Stepwise mutation of a nanobody against thioredoxin C-1

The target was thioredoxin C-1 from unclassified Caudoviricetes.

Target sequence: MKILKFYADWCGPCKALSNALAGIEGDLAERNVKLENINADDKDELAADFGVRGLPTTLIIAEDGETVLFRKPGMYSKEDLLAIIDELQKPK

Starting nanobody: QVQLVESGGGLVQAGGSLRLSCAASGSISSFFQMGWYRQAPGKQRELVAAINNEGITFYADSVKGRFTLSRDNAKNTVYLQMNSLKPEDTAVYYCNVVDDGEYWGQGTQVTVSS

Predicted complex (target, then binder):
């Protein structure tokens, strides 16, 4: 699975979210999960394709690169994100 | 605009049950994701349970096996059945609904007495 975190340089809450997630890279690596930071001004077609209209918006995408498993507009804690990932990675 | 109507909170003894409901209405016919967060005094708001439009459910570890989330797409309503309640479940529970944006209920108090 992959995480897409949409942001823009003018977005104050986006900076706050990045600060809240500081240090998460090790936790994501332990779970074999990649996080991509997507500048919505640069990747407006990608944002539109995923229905991203507000910032920040974080999506958890299935291995097919298309299926949205979880959608979180706005702020969240590192702990909430990791708990969602762990739930999604549990055996069916 | 999306409007959320929450119900079902209250006071219950430990070991008891409550059922929360949240009905969403607005300009869209369905929502990608619906669920519940909670916030106890002095703590961060935390995810309790969520269900997406493919029926994939998410539960916090602290509530697994005790809480059951269900969704009635025809009514745009999500229900949280809360069984085997513990004093640690005491919090304000917030309905959360997601489409391309995010919407929150006003919150309903759940108090579990020992």
């Amino acid at each position: 699975m992959k995480i897409l975190k949409f942001y823009a340089d003018w977005c104050g809450p986006c900076k706050a979210l990045s600060n809240a997630l500081a240090g998460i890279e090790g936790d994501l690596a332990e779970r074999n999960v990649k996080l991509e930071n997507i500048n919505a001004d640069d990747k407006d077609e990608l944002a539109a394709d995923f229905g991203v209209r507000g910032l920040p918006t974080t999506l958890i995408i299935a291995e097919d690169g298309e299926t949205v498993l979880f959608r979180k507009p706005g702020m969240y804690s590192k702990e909430d994100l990791l708990a969602i990932i762990d739930e999604l990675q549990k055996p069916k | 605009q999306v409007q959320l109507v929450e119900s079902g909170g209250g006071l219950v003894q430990a070991g008891g049950s409550l059922r929360l409901s949240c009905a969403a209405s607005g300009s869209i016919s369905s929502f990608f994701q619906m669920g519940w967060y909670r916030q106890a005094p002095g703590k961060q708001r935390e995810l309790v349970a969520a269900i997406n439009n493919e029926g994939i459910t998410f539960y916090a570890d602290s509530v697994k096996g005790r809480f059951t989330l269900s969704r009635d797409n025809a009514k745009n309503t999500v229900y949280l059945q809360m069984n085997s309640l513990k004093p640690e479940d005491t919090a304000v529970y917030y309905c959360n609904v997601v489409d391309d944006g995010e919407y929150w209920g006003q919150g309903t108090q759940v108090t579990v007495s020992s």

All structures and effects described here came from computation, and none was measured in an experiment.

The first step put phenylalanine in place of Val98 and tyrosine in place of Gly101 in the nanobody's CDR3 (residues are numbered sequentially). Val98 had rested on target Arg71 and Pro73, while Gly101 only grazed Pro73. The calculation disfavored the pair. No reliable binding arrangement emerged, possibly because the rings needed more room than the loop had.

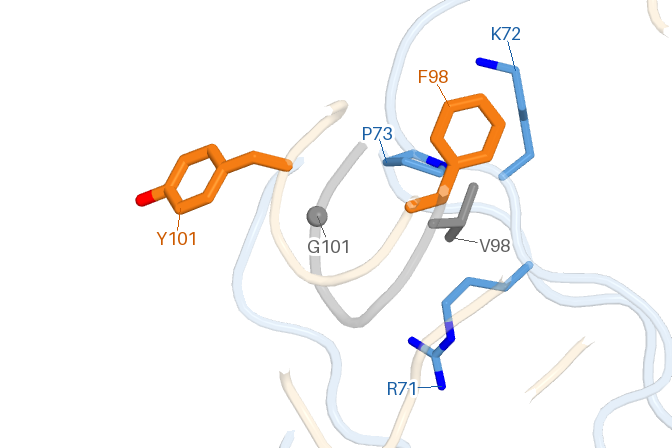
Phenylalanine in place of Val98 and tyrosine in place of Gly101, with old side chains gray, new ones orange, and target Arg71, Lys72 and Pro73 blue. Only one of the repeated predictions is pictured each time, with dashes for its possible hydrogen bonds; some don't hold up in repeat predictions, and the text doesn't count them.

Again from the starting design, step two placed tyrosine in place of Phe58 in CDR2 and serine in place of Asp99 in CDR3. Phe58 had lain against target Phe70, Ile84, Glu87 and Leu88, and the Asp99 backbone had hydrogen-bonded to target Arg71. This variant was expected to be a much weaker binder. It could not be positioned with confidence; an added hydroxyl may have suited the largely nonpolar patch poorly.

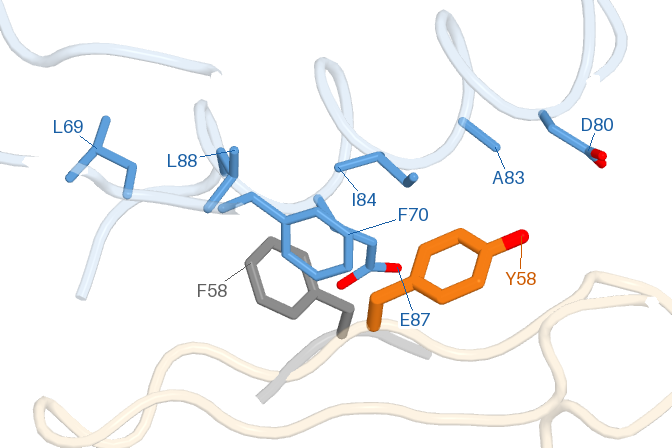
Tyrosine in place of Phe58, beside target Phe70, Ile84, Glu87 and Leu88.

Step three combined tryptophan in place of Phe32 (CDR1), serine in place of Thr57 (CDR2) and threonine in place of Asp99. On the target, Phe32 had covered Val68, Phe70 and Arg71, Thr57 had brushed Glu87, and Asp99 had bonded to Arg71. The combination was favored and became the working design. The nanobody shifted, and none of the new residues kept a steady contact. Its Phe31 now met target Phe50, Gly51 and Arg71, while hydrogen bonds to target Asp80 and Leu69 disappeared. The gain may therefore have come from repositioning.

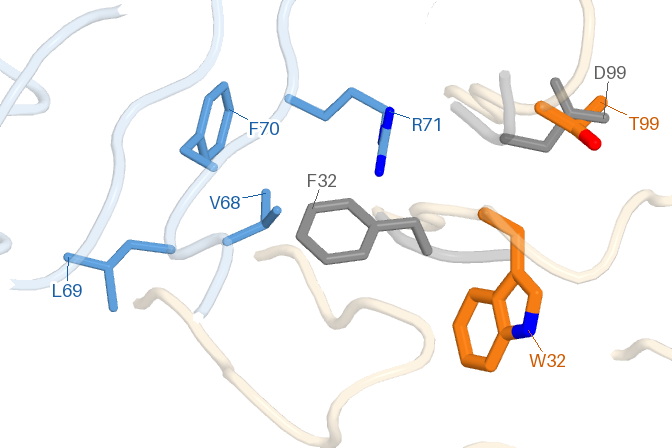
Tryptophan in place of Phe32 and threonine in place of Asp99, near target Val68, Phe70 and Arg71.

In CDR3, step four tried tryptophan in place of Val98 and glutamine in place of Asp100. The valine had sat on target Arg71 and Pro73, and the aspartate had just reached target Arg53. The calculation strongly disfavored the result and gave no dependable complex. As in step one, a large ring at position 98 may have crowded the interface.

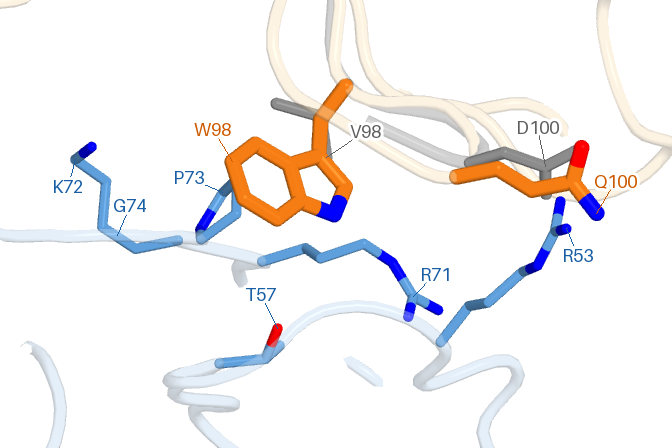
Tryptophan in place of Val98 and glutamine in place of Asp100, overlaid on the earlier pose with target Arg53, Arg71 and Pro73.

Step five introduced proline in place of Phe31 (CDR1), tyrosine in place of Glu54 (CDR2) and arginine in place of Asp100. Phe31 had contacted target Asp49, Phe50, Gly51 and Arg71; Glu54 had skimmed target Glu66 to Val68, and Asp100 target Arg53. Weaker binding was expected. Pro31 retained only Arg71, Tyr54 met target Thr67, and Arg100 lay close to Arg53. Lost aromatic packing and repulsion between the arginines were both plausible causes.

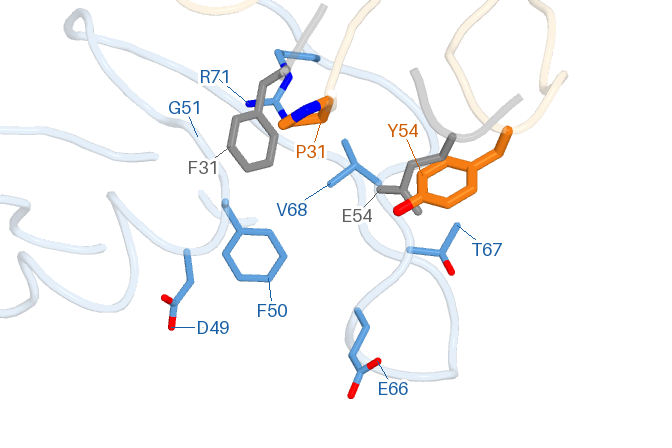
Proline in place of Phe31 and tyrosine in place of Glu54, with target Phe50, Thr67 and Arg71.

Step six used isoleucine in place of Phe31, which lay on target Asp49 to Gly51 and Arg71, and tyrosine in place of Ala50, a CDR2 residue at the edge of target Phe70. The calculation was indifferent, so the working design stayed. Ile31 had no lasting contact, but Tyr50 packed against Phe70 and hydrogen-bonded to the backbone of target Leu69. Gains and losses, here and elsewhere, appeared to cancel.

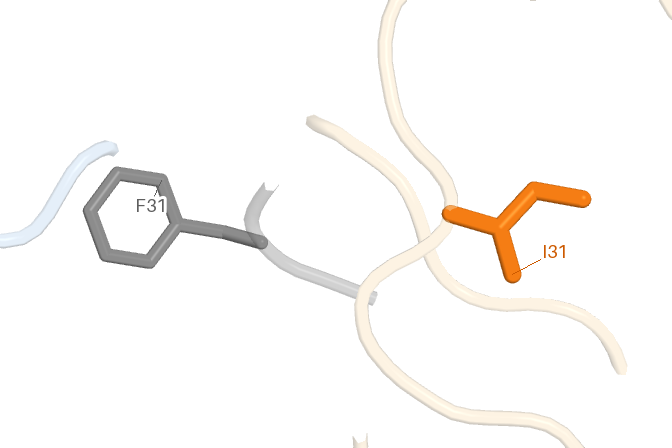
Isoleucine in place of Phe31, with the old binder overlaid on the new pose and no target residue near enough to draw.

Next came arginine in place of Tyr59 (CDR2), isoleucine in place of Val98 and asparagine in place of Asp100. Tyr59 and Asp100 had lightly touched target Glu87 and Arg53, respectively, and Val98 had spanned target Arg71 and Pro73. The variant was expected to be a weaker binder. The light contacts persisted, but Ile98 reached only Pro73, and nanobody Asp61 lost its backbone hydrogen bond to Glu87. Either loss could have contributed.

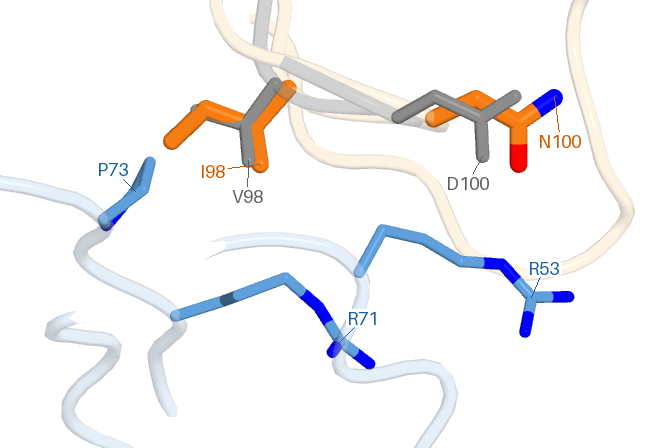
Isoleucine in place of Val98 and asparagine in place of Asp100, beside target Arg53, Arg71 and Pro73.

Step eight altered CDR2, with leucine in place of Asn52 and isoleucine in place of Ser57. Asn52 had hydrogen-bonded to the backbone of target Val68, whereas Ser57 had no regular partner. Favored by the calculation, both mutations entered the working design. Leu52 settled on target Phe70, and Ile57 grazed target Glu87. The nanobody shifted again: its Phe31 lost contacts, but Trp32 met target Arg71, Phe58 reached target Ala83, and framework Leu47 regained its backbone bond to target Asp80. Covering Phe70 with a nonpolar side chain probably helped.

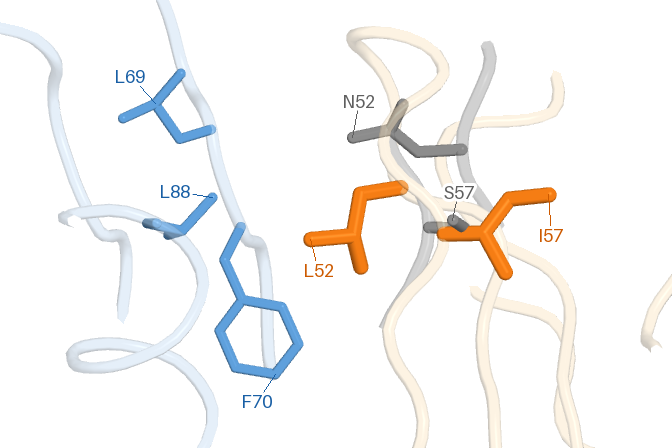
Leucine in place of Asn52 and isoleucine in place of Ser57, with the old binder overlaid on the new pose near target Leu69, Phe70 and Leu88.

Step nine brought threonine in place of Gln33 (CDR1), alanine in place of Glu54 and asparagine in place of Asp100. Gln33 had lain on target Phe70 and Arg71, hydrogen-bonding to the latter's backbone. Glu54 had touched target Thr67, and Asp100 had formed a salt bridge with target Arg53. These mutations were disfavored. The nanobody adopted a different orientation, with Thr33 bonded to the target Leu69 backbone, Ala54 against target Glu87 and Lys90, and Asn100 unengaged. Removing polar anchors may have released the earlier arrangement.

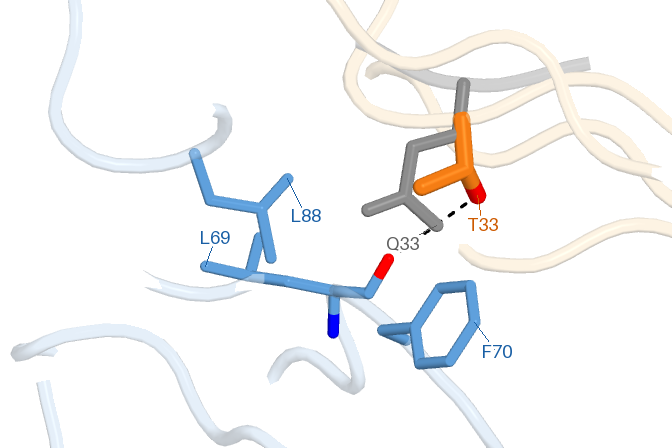
Threonine in place of Gln33, with the old binder overlaid on the new pose beside target Leu69, Phe70 and Leu88.

In step ten, isoleucine in place of Leu52 accompanied histidine in place of Glu102 (CDR3). Leu52 had covered target Phe70, and Glu102 had formed a salt bridge with target Lys72 while touching Pro73. A much weaker binder was expected. Its placement was uncertain, but histidine lacked the negative charge to pair with Lys72, and the β-branched isoleucine may also have fitted poorly.

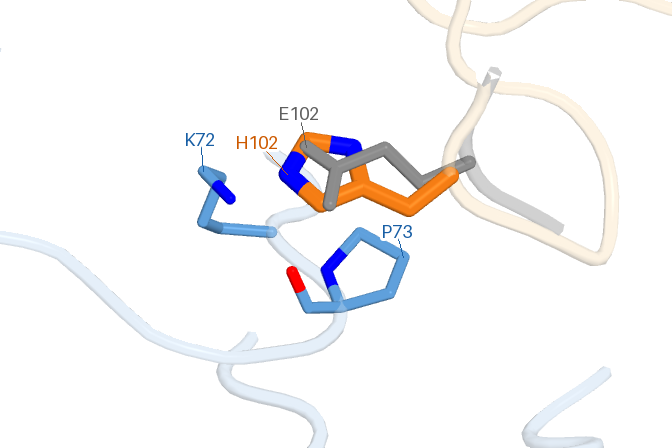
Histidine in place of Glu102, overlaid on the earlier pose with target Lys72 and Pro73.

Step eleven put glutamate in place of both Gln33 and Ile56 (CDR2). Gln33 had bonded to the target Arg71 backbone, and Ile56 had brushed target Leu88 and Lys92. The calculation heavily disfavored this variant and yielded no trustworthy arrangement. Charged glutamate cannot donate a hydrogen bond as glutamine does, and it may have been costly to bury beside target Phe70.

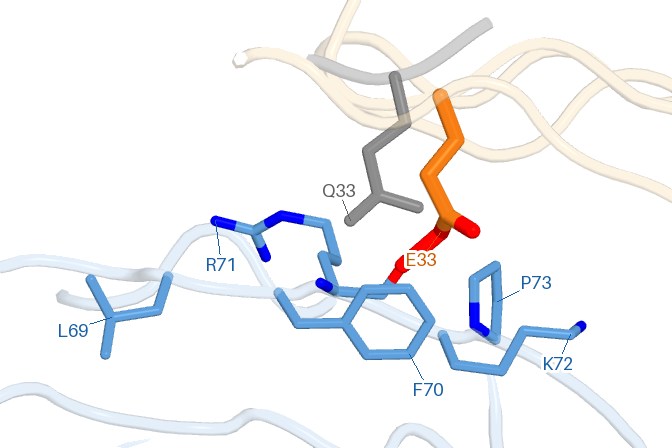
Glutamate in place of Gln33, along target Leu69 to Pro73.

Step twelve paired leucine in place of Ile56, at the fringe of target Leu88 and Lys92, with glycine in place of Asp100, the partner of target Arg53. The result was expected to bind more weakly. Leu56 packed more fully on its neighbors, but Gly100 made no salt bridge and nanobody Trp32 left target Arg71. Those losses apparently outweighed the new packing.

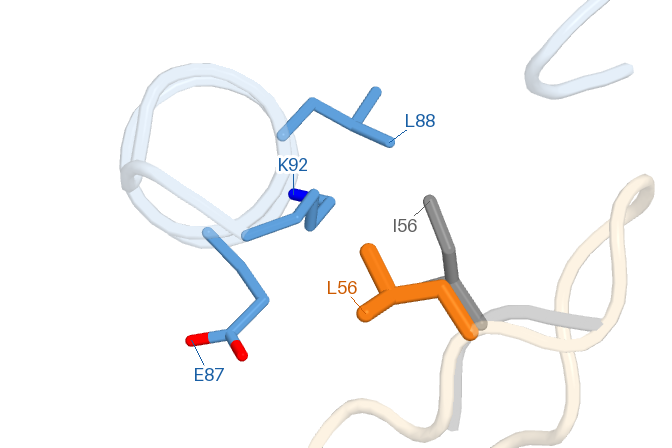
Leucine in place of Ile56, near target Glu87, Leu88 and Lys92.

Step thirteen set phenylalanine in place of Trp32 and arginine in place of Gly101. Trp32 had contacted target Val68 and Arg71, and Gly101 had skimmed target Pro73. This variant was expected to be a stronger binder and became the working design. Phe32 reached target Phe70 as well as Val68 and Arg71, while Arg101 sat near the similarly charged target Arg53. The smaller ring's fit seemed the likelier benefit, although neither mutation was tried alone.

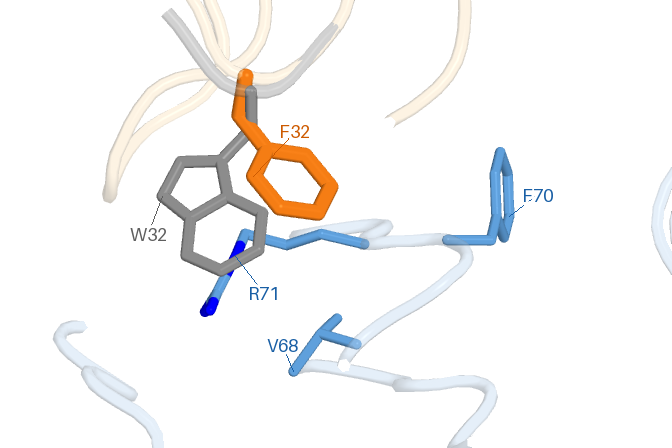
Phenylalanine in place of Trp32, with target Val68, Phe70 and Arg71.

Step fourteen comprised asparagine in place of Leu52, tyrosine in place of Phe58 and serine in place of Thr99. On the target, Leu52 had covered Phe70 and Ile84, Phe58 had lain along helix residues Ala83, Ile84 and Glu87, and Thr99 had grazed Arg71. The set was strongly disfavored. Tyr58 and Ser99 kept those partners, but Asn52 traded its packing for a bond to the target Leu69 backbone, and nanobody Leu47 lost target Asp80. Reduced nonpolar burial was a plausible cause, though Tyr58 and Ser99 had also fared poorly together in step two.

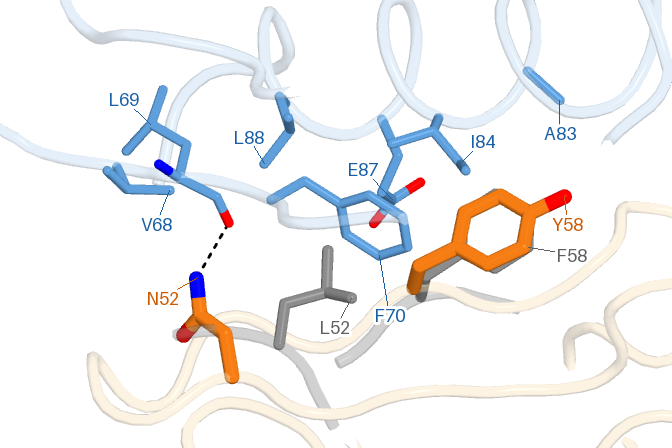
Tyrosine in place of Phe58 and asparagine in place of Leu52, near target Leu69, Phe70, Ile84 and Glu87.

Step fifteen tried valine in place of Phe58, on the target helix, and proline in place of Val98, on target Arg71 and Pro73. Far weaker binding was predicted. Pro98 kept both partners, but Val58 no longer reached target Ala83, and nanobody Phe32 lost target Val68, Phe70 and Arg71. A smaller side chain or a constrained CDR3 may have unsettled CDR1.

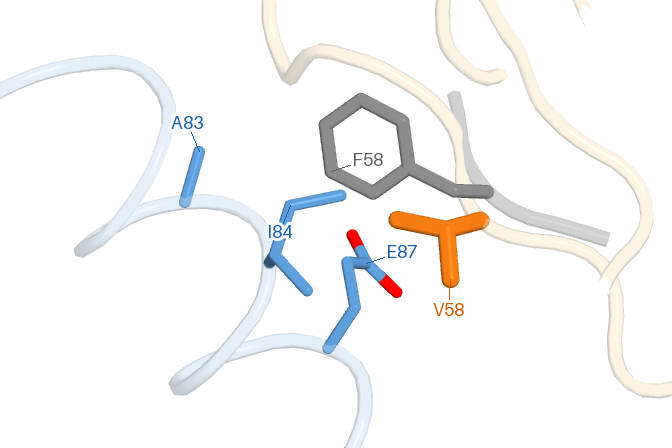
Valine in place of Phe58, beside target Ala83, Ile84 and Glu87.

With asparagine in place of Ile57 and tyrosine in place of Arg101, step sixteen changed residues lying near target Glu87 and Arg53, respectively. The pair was neither favored nor disfavored and was not kept. Asn57 remained peripheral, while Tyr101 packed against Arg53 and hydrogen-bonded to it. The contacts did not explain why relieving the like-charge pairing brought no gain.

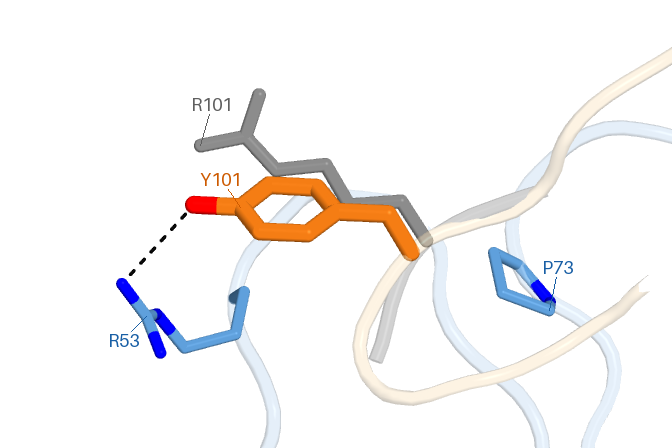
Tyrosine in place of Arg101, with target Arg53 and Pro73.

Step seventeen put tyrosine in place of Phe32 and asparagine in place of Asp100. Phe32 had rested on target Val68, Phe70 and Arg71, and Asp100 had paired with target Arg53. The calculation disfavored the variant by a wide margin. The nanobody shifted, leaving Tyr32 on target Leu69 and the Asn100 backbone bonded to target Thr67. The added hydroxyl, the lost charge or both may have displaced it.

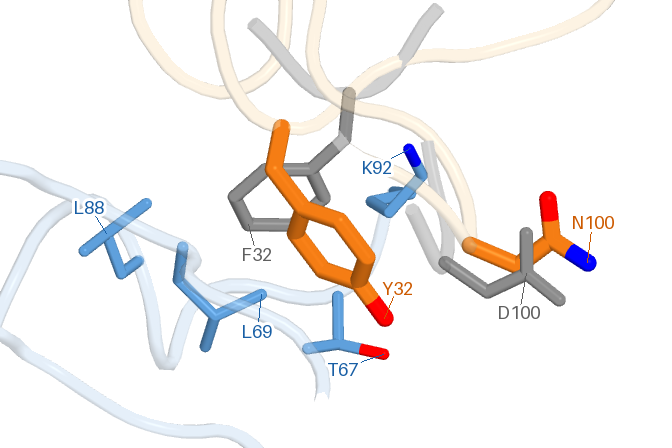
Tyrosine in place of Phe32 and asparagine in place of Asp100, with the old binder overlaid on the new pose near target Thr67 and Leu69.

The best design was that of step thirteen, which had a confidently modeled interface and was expected to be a much stronger binder than the start. It carried leucine in place of Asn52, isoleucine in place of Thr57, threonine in place of Asp99 and arginine in place of Gly101.

Final nanobody: QVQLVESGGGLVQAGGSLRLSCAASGSISSFFQMGWYRQAPGKQRELVAAILNEGIIFYADSVKGRFTLSRDNAKNTVYLQMNSLKPEDTAVYYCNVVTDREYWGQGTQVTVSS

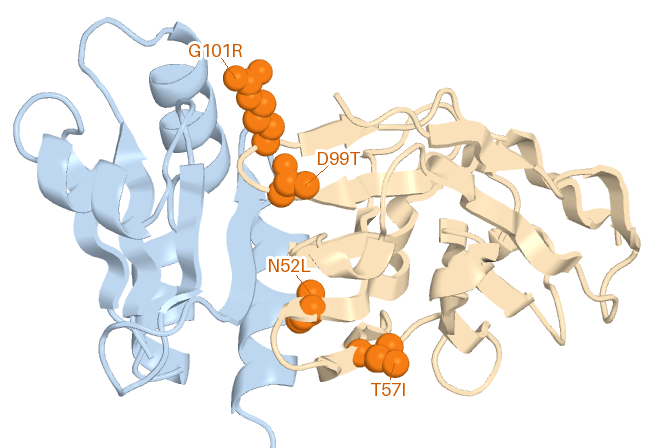
The final complex, with the target pale blue, the nanobody pale orange and side chains differing from the start as orange spheres.

Overall, the predictions favored nonpolar cover for the target surface around strand residue Phe70 and helix residue Ile84. The nanobody supplied it with phenylalanines at positions 32 and 58, leucine at 52 and framework Leu47. Alongside this core, they favored a neutral hydrogen-bonding glutamine at 33 for the target Arg71 backbone and a compact valine at 98 against target Arg71 and Pro73. Acidic side chains at nanobody positions 100 and 102 complemented target Arg53 and Lys72, while positions 57 and 101 accepted varied chemistry.

The predictions disfavored variants with tyrosine at nanobody position 32 or 58, a small residue at 58, a larger residue or proline at 98, a replacement for Gln33, or loss of the negative charge at 100 or 102. Because every step combined mutations, these preferences remained inferences about the individual positions.